# Designing a nanobody against a Haloferax protein

The target is a halobacterial output domain-containing protein from Haloferax.

Target sequence: MPAEKVPLSIAVVEAVADAQRLDPLNLPAPLTDAVDPDALDALFRNGTGHVSFDYCGNKVTAGADGSVEVTPLKEV

Starting nanobody, numbered sequentially along the chain: EVQLVESGGGLVQAGGSLRLFCAASGFTFSSYRMAWLRQAPGKRREWVALISKKGYAYYADSVKDRFTISRDNAKNTVSLQMNSLKPEDTAIYFCARILGNRPTLWGQGTQVTVSS

Predicted structure:
């Protein structure tokens, strides 16, 4: 059975909140400051690939396979 | 055995309420985000609500303010309270375990039918 997806924008916010051990409401910036959430939700339709962007002090990599990886940006 | 079992579906008149339940077993429930999705006849399965590991909830616009998702990590359950039901809510409702933005486990579903 083909899996239907949760919005990628929500998965990103949740993954970053998990990485920072914060509730999503306590993140220092909304996702819209970094990317258009509606564009992110529509991004992967017919192919493979990934997108990376900076958000709340992290590099976020989201894949067409539904994966979301969060890596802290190197900071001083 | 790793599984999710939905229950609580049925026939209800428009404007009525229904509460769905999902029982999880065989995995560390508190470590996963959980969601409800639904599939209406002839349509793609769509997400309805998501609940974080800590209980923070997200909703599709079409159900916001009418549906409430909740979880009980001690009982390994997810619930969906559905109020002010409309015929458009008629669907099979699935509970799902979520990794990234995709379901990694779901059950057989429970039918909700809202009559006009």
């Amino acid at each position: 059975m083909p899996a239907e997806k949760v919005p990628l924008s929500i998965a990103v916010v949740e993954a970053v909140a998990d990485a920072q051990r914060l509730d999503p409401l306590n993140l220092p910036a909304p996702l819209t400051d970094a990317v258009d959430p509606d564009a992110l939700d529509a991004l992967f339709r017919n192919g493979t690939g990934h997108v990376s962007f900076d958000y709340c002090g992290n590099k976020v990599t989201a894949g067409a396979d539904g994966s979301v990886e969060v890596t802290p940006l190197k900071e001083v | 055995e790793v599984q999710l079992v939905e229950s609580g579906g049925g026939l209800v008149q428009a404007g009525g309420s229904l509460r769905l339940f999902c029982a999880a077993s065989g995995f560390t429930f508190s470590s996963y985000r959980m969601a409800w999705l639904r599939q209406a006849p002839g349509k793609r399965r769509e997400w309805v609500a998501l609940i974080s590991k800590k209980g923070y909830a997200y909703y599709a616009d079409s159900v916001k303010d009418r549906f409430t998702i909740s979880r009980d990590n001690a009982k390994n359950t997810v619930s969906l309270q559905m109020n002010s039901l409309k015929p458009e809510d008629t669907a099979i409702y699935f509970c799902a375990r979520i990794l990234g933005n995709r379901p990694t486990l779901w059950g057989q579903g429970t039918q909700v039918t809202v009559s006009s």

All structures and outcomes here are computed predictions, not measurements, and real binding may differ.

## The binder's CDR2 and CDR3 loops

Ser52Ile in the binder: keep or toss? Toss; predicted binding worsens relative to the parent, the best design so far. Ser52, in CDR2, only grazes Glu14 on a target helix, and with isoleucine the model cannot place the binder reliably. A larger side chain may not fit here.

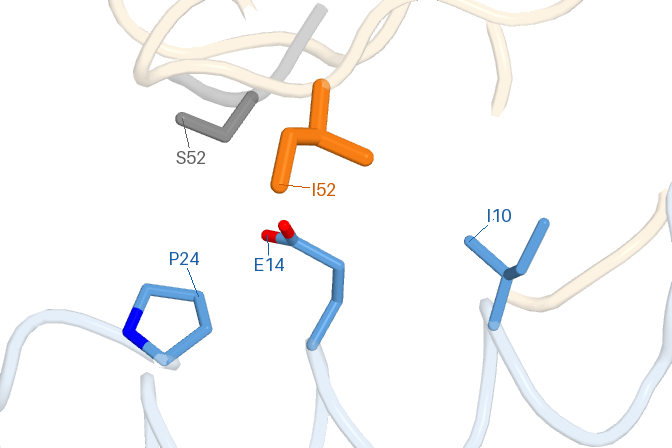
Ser52Ile near the target's Ile10, Glu14 and Pro24, with the old side chain gray, the new one orange and target residues blue. These views use one predicted model apiece and draw its polar contacts as dashes; only those that persist from model to model count as bonds in the text.

Consider Pro103His. Does it raise, lower or preserve predicted binding? It lowers it. Pro103, in CDR3, rests against the target's Glu4, while the histidine variant has no dependable docking arrangement. Its ring may be too bulky beside the target's N-terminal segment.

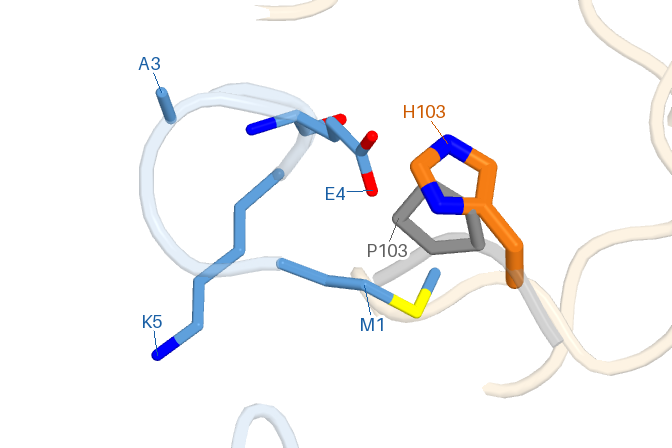
Pro103His beside the target's Met1, Ala3, Glu4 and Lys5.

If you tried Arg102Asn, what would you anticipate? A decline in computed binding. Arg102, in CDR3, lies against the target's Asp65 and Gly66 and hydrogen-bonds to the Asp65 backbone. Asparagine leaves the complex uncertain, perhaps because it lacks arginine's reach and charge.

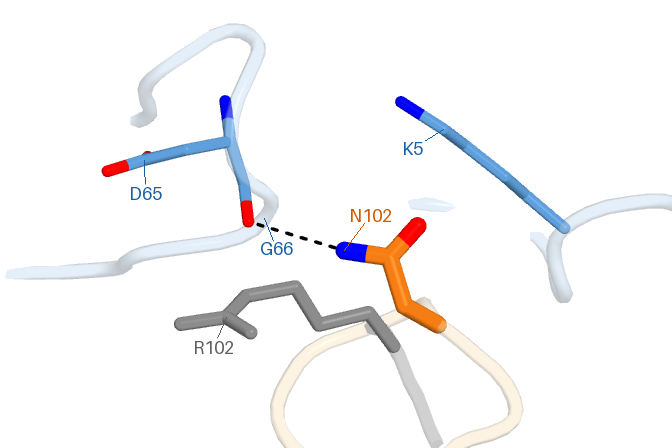
Arg102Asn with the target's Lys5, Asp65 and Gly66.

Does Gly100Pro + Asn101Ala represent an improvement? No, a predicted regression. In the parent's CDR3, Gly100 brushes the target's Ala11 and Gly66. Asn101 touches target Lys5, Val6 and Leu8 and makes backbone hydrogen bonds with Val6 and Gly66. The variant finds no convincing placement. Proline restricts the backbone and alanine removes packing surface, so either could be responsible.

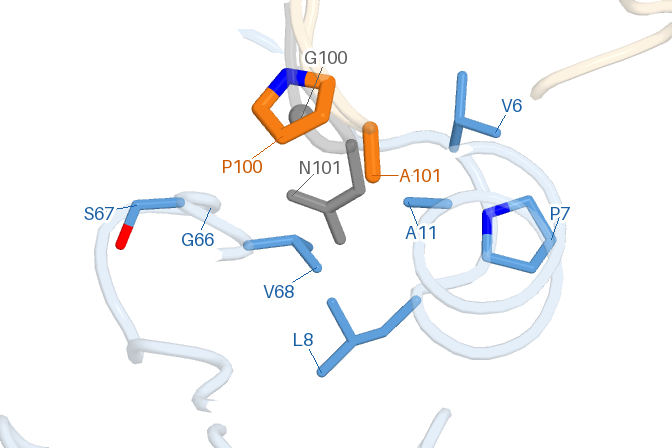
Gly100Pro + Asn101Ala, laid onto the parent's pose, near the target's Val6, Leu8, Ala11 and Gly66.

Can Lys53His + Gly100Glu be regarded as beneficial? No, the pair is predicted to be detrimental. Lys53, in CDR2, forms a salt bridge with the target's Asp18, which a mostly neutral histidine is unlikely to sustain. Glutamate adds size and charge where glycine only skimmed the target. The binding arrangement becomes uncertain, and the two effects cannot be separated.

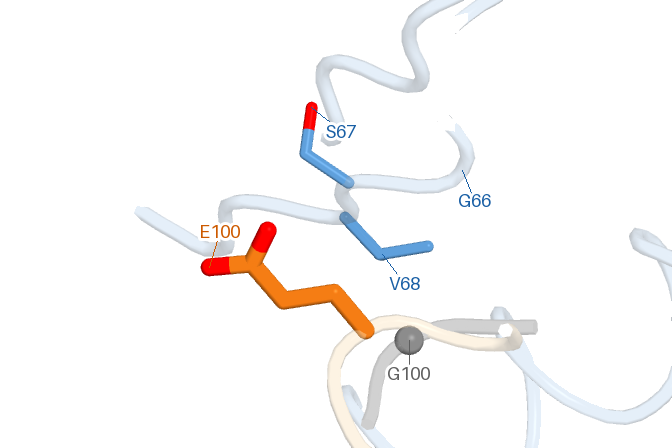
Gly100Glu, laid onto the parent's pose, near the target's Gly66, Ser67 and Val68.

## Around the rim of the interface

How would you sum up the consequence of Lys54Tyr? Reduced binding, in the prediction. Lys54, in CDR2, has no lasting contact with the target, yet tyrosine prevents a trustworthy model of the complex. No lost side-chain contact explains this, though giving up a positive charge near the target's Asp18 and Asp23 may matter.

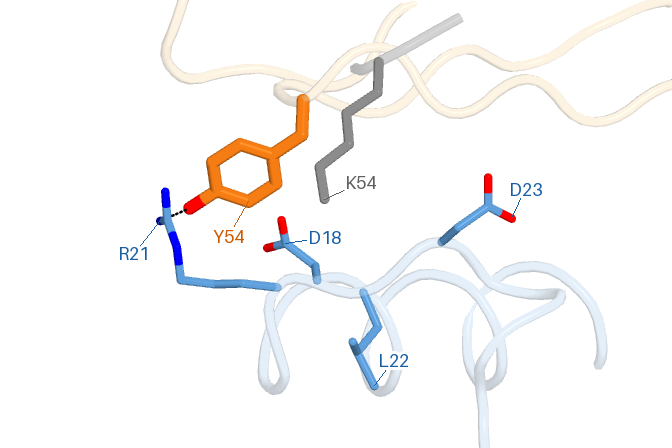
Lys54Tyr near the target's Asp18, Arg21, Leu22 and Asp23.

Leu99Ser: keep or toss? Either, since modelled binding is about the same, and the parent stays. Leu99, in CDR3, just reaches the target's Gly66, while serine makes no persistent contact. The binder's Trp106 also leaves target Ala3. Neither contact seems to contribute much.

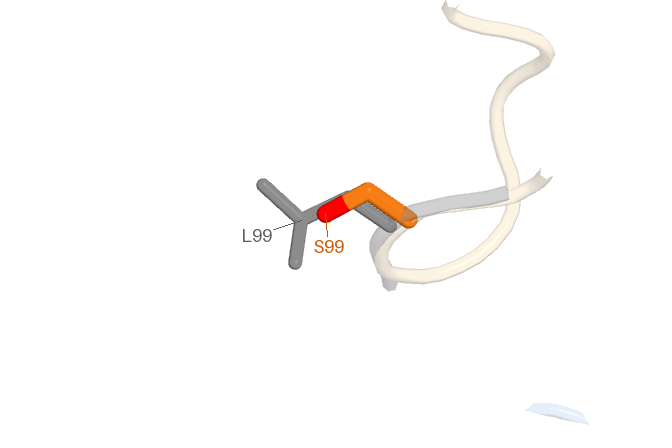
Leu99Ser, with no target residue close enough to be drawn.

Consider Tyr56Phe. Does predicted binding rise, fall or hold? It holds, and the parent is again retained. Both rings at this CDR2 position lie against the target's Pro24 and Leu25, so the hydroxyl appears dispensable. The binder's Trp106 again loses target Ala3, at no evident cost.

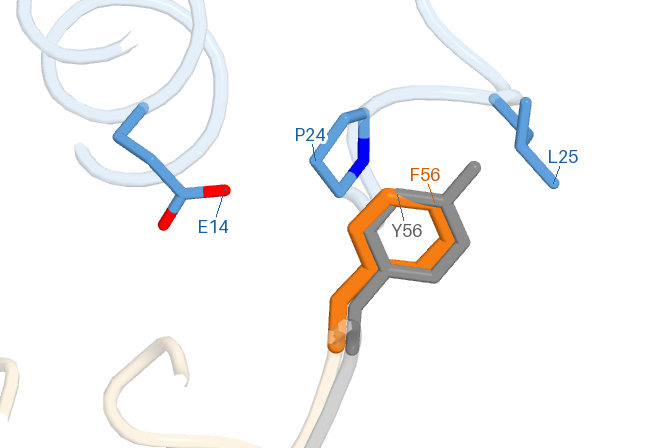
Tyr56Phe with the target's Glu14, Pro24 and Leu25.

What would you anticipate from Pro103Ala? A large improvement in predicted binding, making this variant the new parent. Alanine keeps proline's contact with the target's Glu4 and adds a backbone-to-backbone hydrogen bond to it. The binder's Trp106 shifts from target Ala3 to Glu4, while its Asn101 loses target Lys5 and its Arg102 loses the bond to target Asp65.

Proline has no backbone NH to donate, and alanine does. So does histidine, however, which suggests that this position needs a small side chain as well as a free NH.

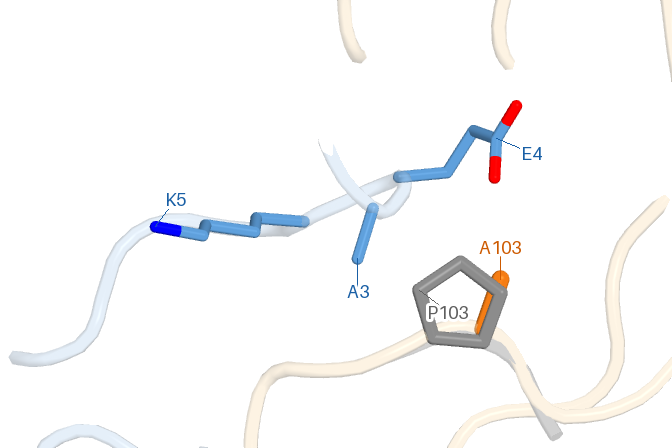
Pro103Ala beside the target's Ala3, Glu4 and Lys5.

Is Tyr56Asp an improvement? No, it is a large computed regression. The ring that covered the target's Pro24 and Leu25 is gone, and the model no longer settles on a complex. Since phenylalanine was tolerated, this patch probably needs a nonpolar face, which a short, charged aspartate cannot supply.

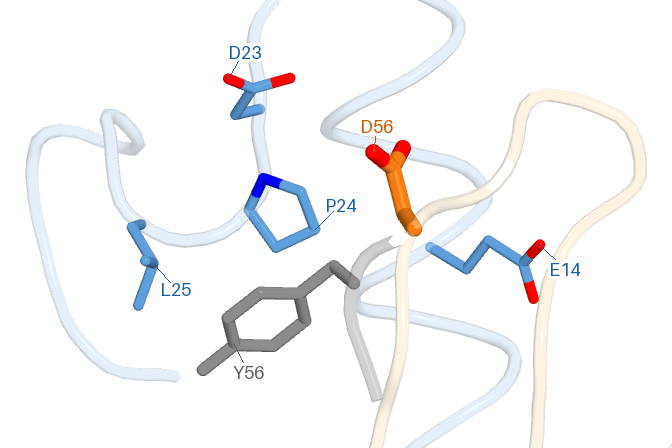
Tyr56Asp with the target's Glu14, Asp23, Pro24 and Leu25.

Can Lys54Arg be regarded as beneficial? Yes, predicted binding improves, and this step supplies the next parent. Where lysine made no stable contact, arginine lies along the target's Arg21 and hydrogen-bonds to its backbone. Nearby, the binder's Tyr56 trades target Leu25 for Asp23, and its Leu50 trades target Val6 for Glu14. Arginine keeps the charge that tyrosine lacked, and its longer reach and extra hydrogen-bond donors probably suit this target loop.

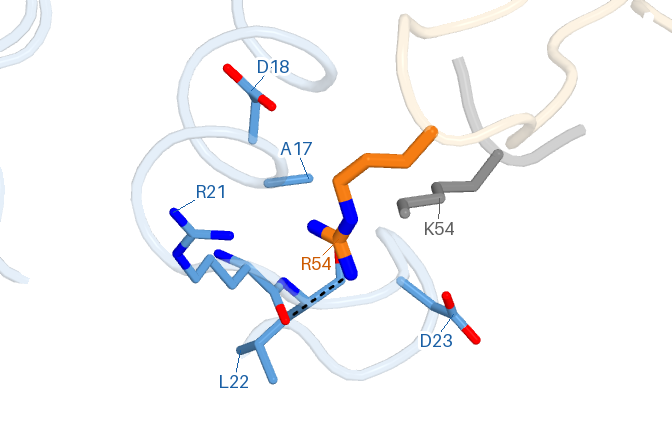
Lys54Arg with the target's Ala17, Asp18, Arg21, Leu22 and Asp23.

## Along the target's helix and the patch around Val6

What is the consequence of Tyr56Phe + Asn101Trp? Enhanced predicted binding, and both replacements are carried forward. Phe56 touches the target's Asp23 and Pro24, as tyrosine did. Trp101 keeps asparagine's backbone bonds with target Val6 and Gly66 and its contact with Leu8. It also reaches target Lys5, Phe44, Gly66 and Val68 and hydrogen-bonds to the Gly63 backbone.

Tyr56Phe alone was neutral in an earlier parent, so the likelier source of the gain is tryptophan filling a largely hydrophobic pocket. The binder's Arg102 also moves away from the like-charged target Lys5.

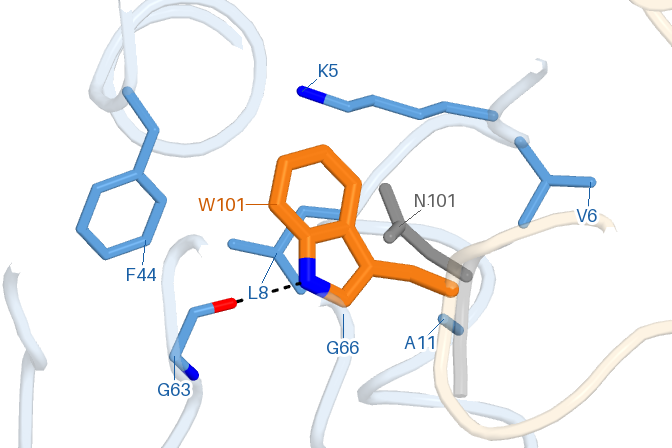
Asn101Trp among the target's Lys5, Val6, Leu8, Phe44, Gly63 and Gly66.

Ser52Arg: keep or toss? Toss; modelled binding is far worse. Serine sits against the target's Glu14, whereas arginine adds salt bridges with Glu14 and Asp18 and touches Pro24. But the binder's Lys53 loses its own bridge to Asp18, and its Arg54 loses its hold on target Ala17 and Arg21. Taken with the isoleucine result, this suggests that bulk here disrupts CDR2, even when the charge is complementary.

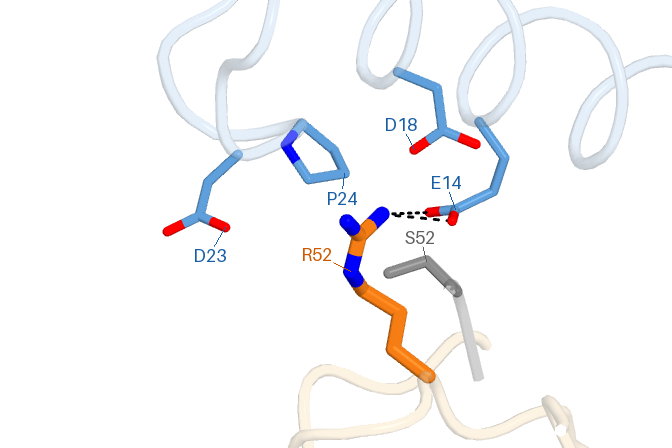
Ser52Arg with the target's Glu14, Asp18, Asp23 and Pro24.

Consider Tyr58Gly. Does it raise, lower or preserve predicted binding? It lowers it sharply. Tyr58, in CDR2, spans the target's Ile10, Glu14 and Pro24 and hydrogen-bonds to Glu14. Glycine offers only a backbone bond to Glu14. In CDR1, the binder's Arg33 also loses its packing against Glu14 and its salt bridge with target Asp18, so the ring may support neighbouring contacts too.

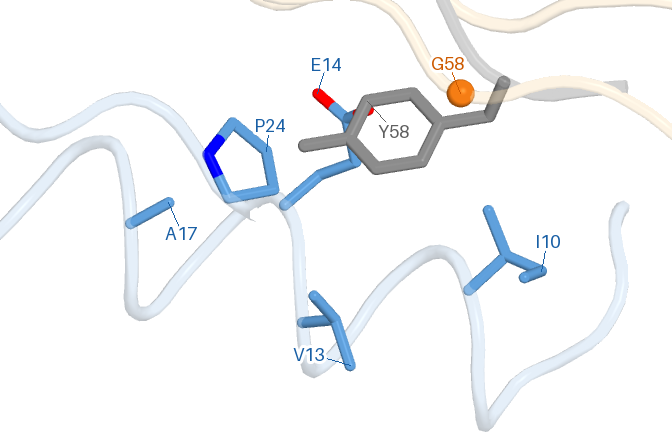
Tyr58Gly with the target's Ile10, Val13, Glu14 and Pro24.

If you tried Trp101Gly, what would you anticipate? A steep decline in computed binding. The backbone bonds with the target's Val6 and Gly66 survive, but the Gly63 bond and the packing against Lys5, Leu8, Phe44, Gly66 and Val68 disappear. The binder's Ile98 also lets go of target Val6. This step isolates the side chain and suggests that backbone pairing cannot make up for an empty pocket.

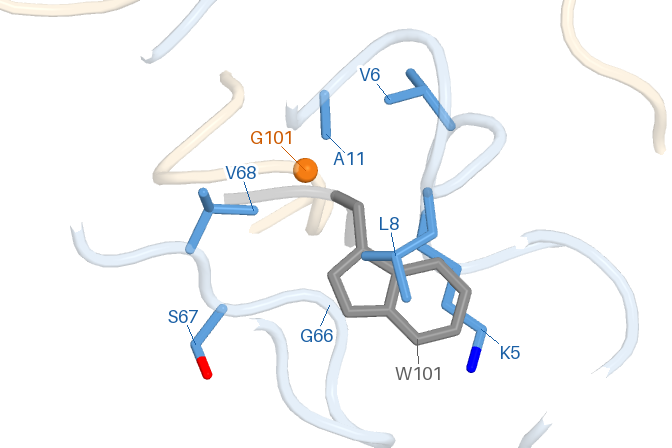
Trp101Gly near the target's Val6, Leu8, Gly66 and Val68.

Does Tyr58Ile represent an improvement? No, a large predicted regression. Isoleucine still touches the target's Ile10, Glu14 and Pro24 and adds Val13, but it cannot make tyrosine's hydrogen bond to Glu14. The binder's Arg33 again loses target Asp18, and its Arg54 loses bonds to the target's Ala17 and Leu22 backbone. Hydrophobic contact alone seems insufficient, although ring shape and hydroxyl are not tested separately.

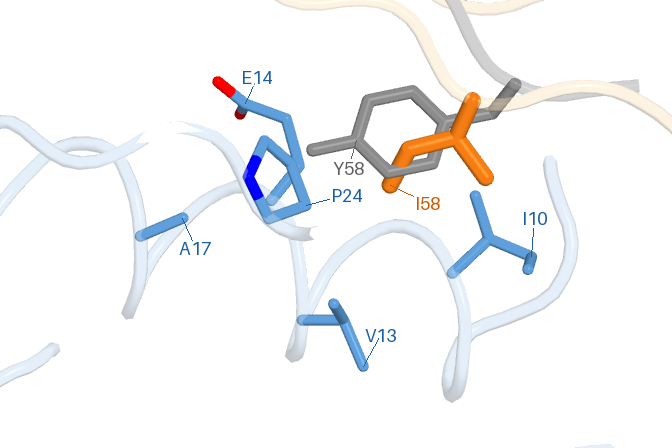
Tyr58Ile with the target's Ile10, Val13, Glu14 and Pro24.

Can Ile98Phe be regarded as beneficial? No, it is predicted to be strongly detrimental. Ile98, in CDR3, rests on the target's Val6. Phenylalanine keeps that contact and adds target Lys5, but the binder's Tyr58 loses its hydrogen bond to target Glu14. The ring may nudge the binder out of position, though the contacts do not fully explain so large a drop.

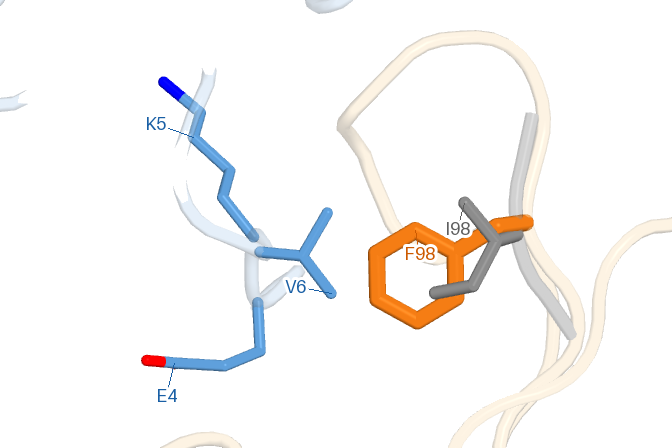
Ile98Phe beside the target's Glu4, Lys5 and Val6.

## The whole interface

The best design combines Lys54Arg + Tyr56Phe + Asn101Trp + Pro103Ala. It is predicted to bind far better than the starting nanobody, with a confidently modelled interface.

Final sequence: EVQLVESGGGLVQAGGSLRLFCAASGFTFSSYRMAWLRQAPGKRREWVALISKRGFAYYADSVKDRFTISRDNAKNTVSLQMNSLKPEDTAIYFCARILGWRATLWGQGTQVTVSS

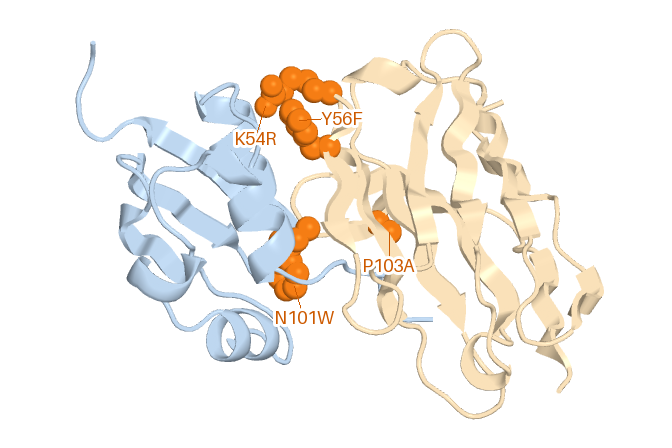
The final complex, with the target pale blue, the binder pale orange and side chains that differ from the start shown as orange spheres.

Along the target's helix, the predictions favor positive binder residues facing Glu14 and Asp18: Arg33, Lys53 and Arg54, the last also reaching the backbone around target Arg21. They favor tyrosine at binder position 58, bonded to target Glu14, and an aromatic ring at 56 over target Pro24.

In CDR3, they favor tryptophan at 101, filling the pocket of target Leu8, Phe44 and Val68 while its backbone pairs with Val6 and Gly66. Arginine is preferred at binder position 102, near target Asp65, and a small residue with a free backbone NH at 103, against target Glu4. Position 99 tolerates serine.

The predictions argue against bulk at binder positions 52 and 103, phenylalanine at 98, tyrosine at 54, aspartate at 56, and smaller side chains at 58 or 101. Gly100 is best left alone, although it was only changed in pairs. Above all, they favor new contacts that leave the binder's network around target Glu14 and Asp18 intact.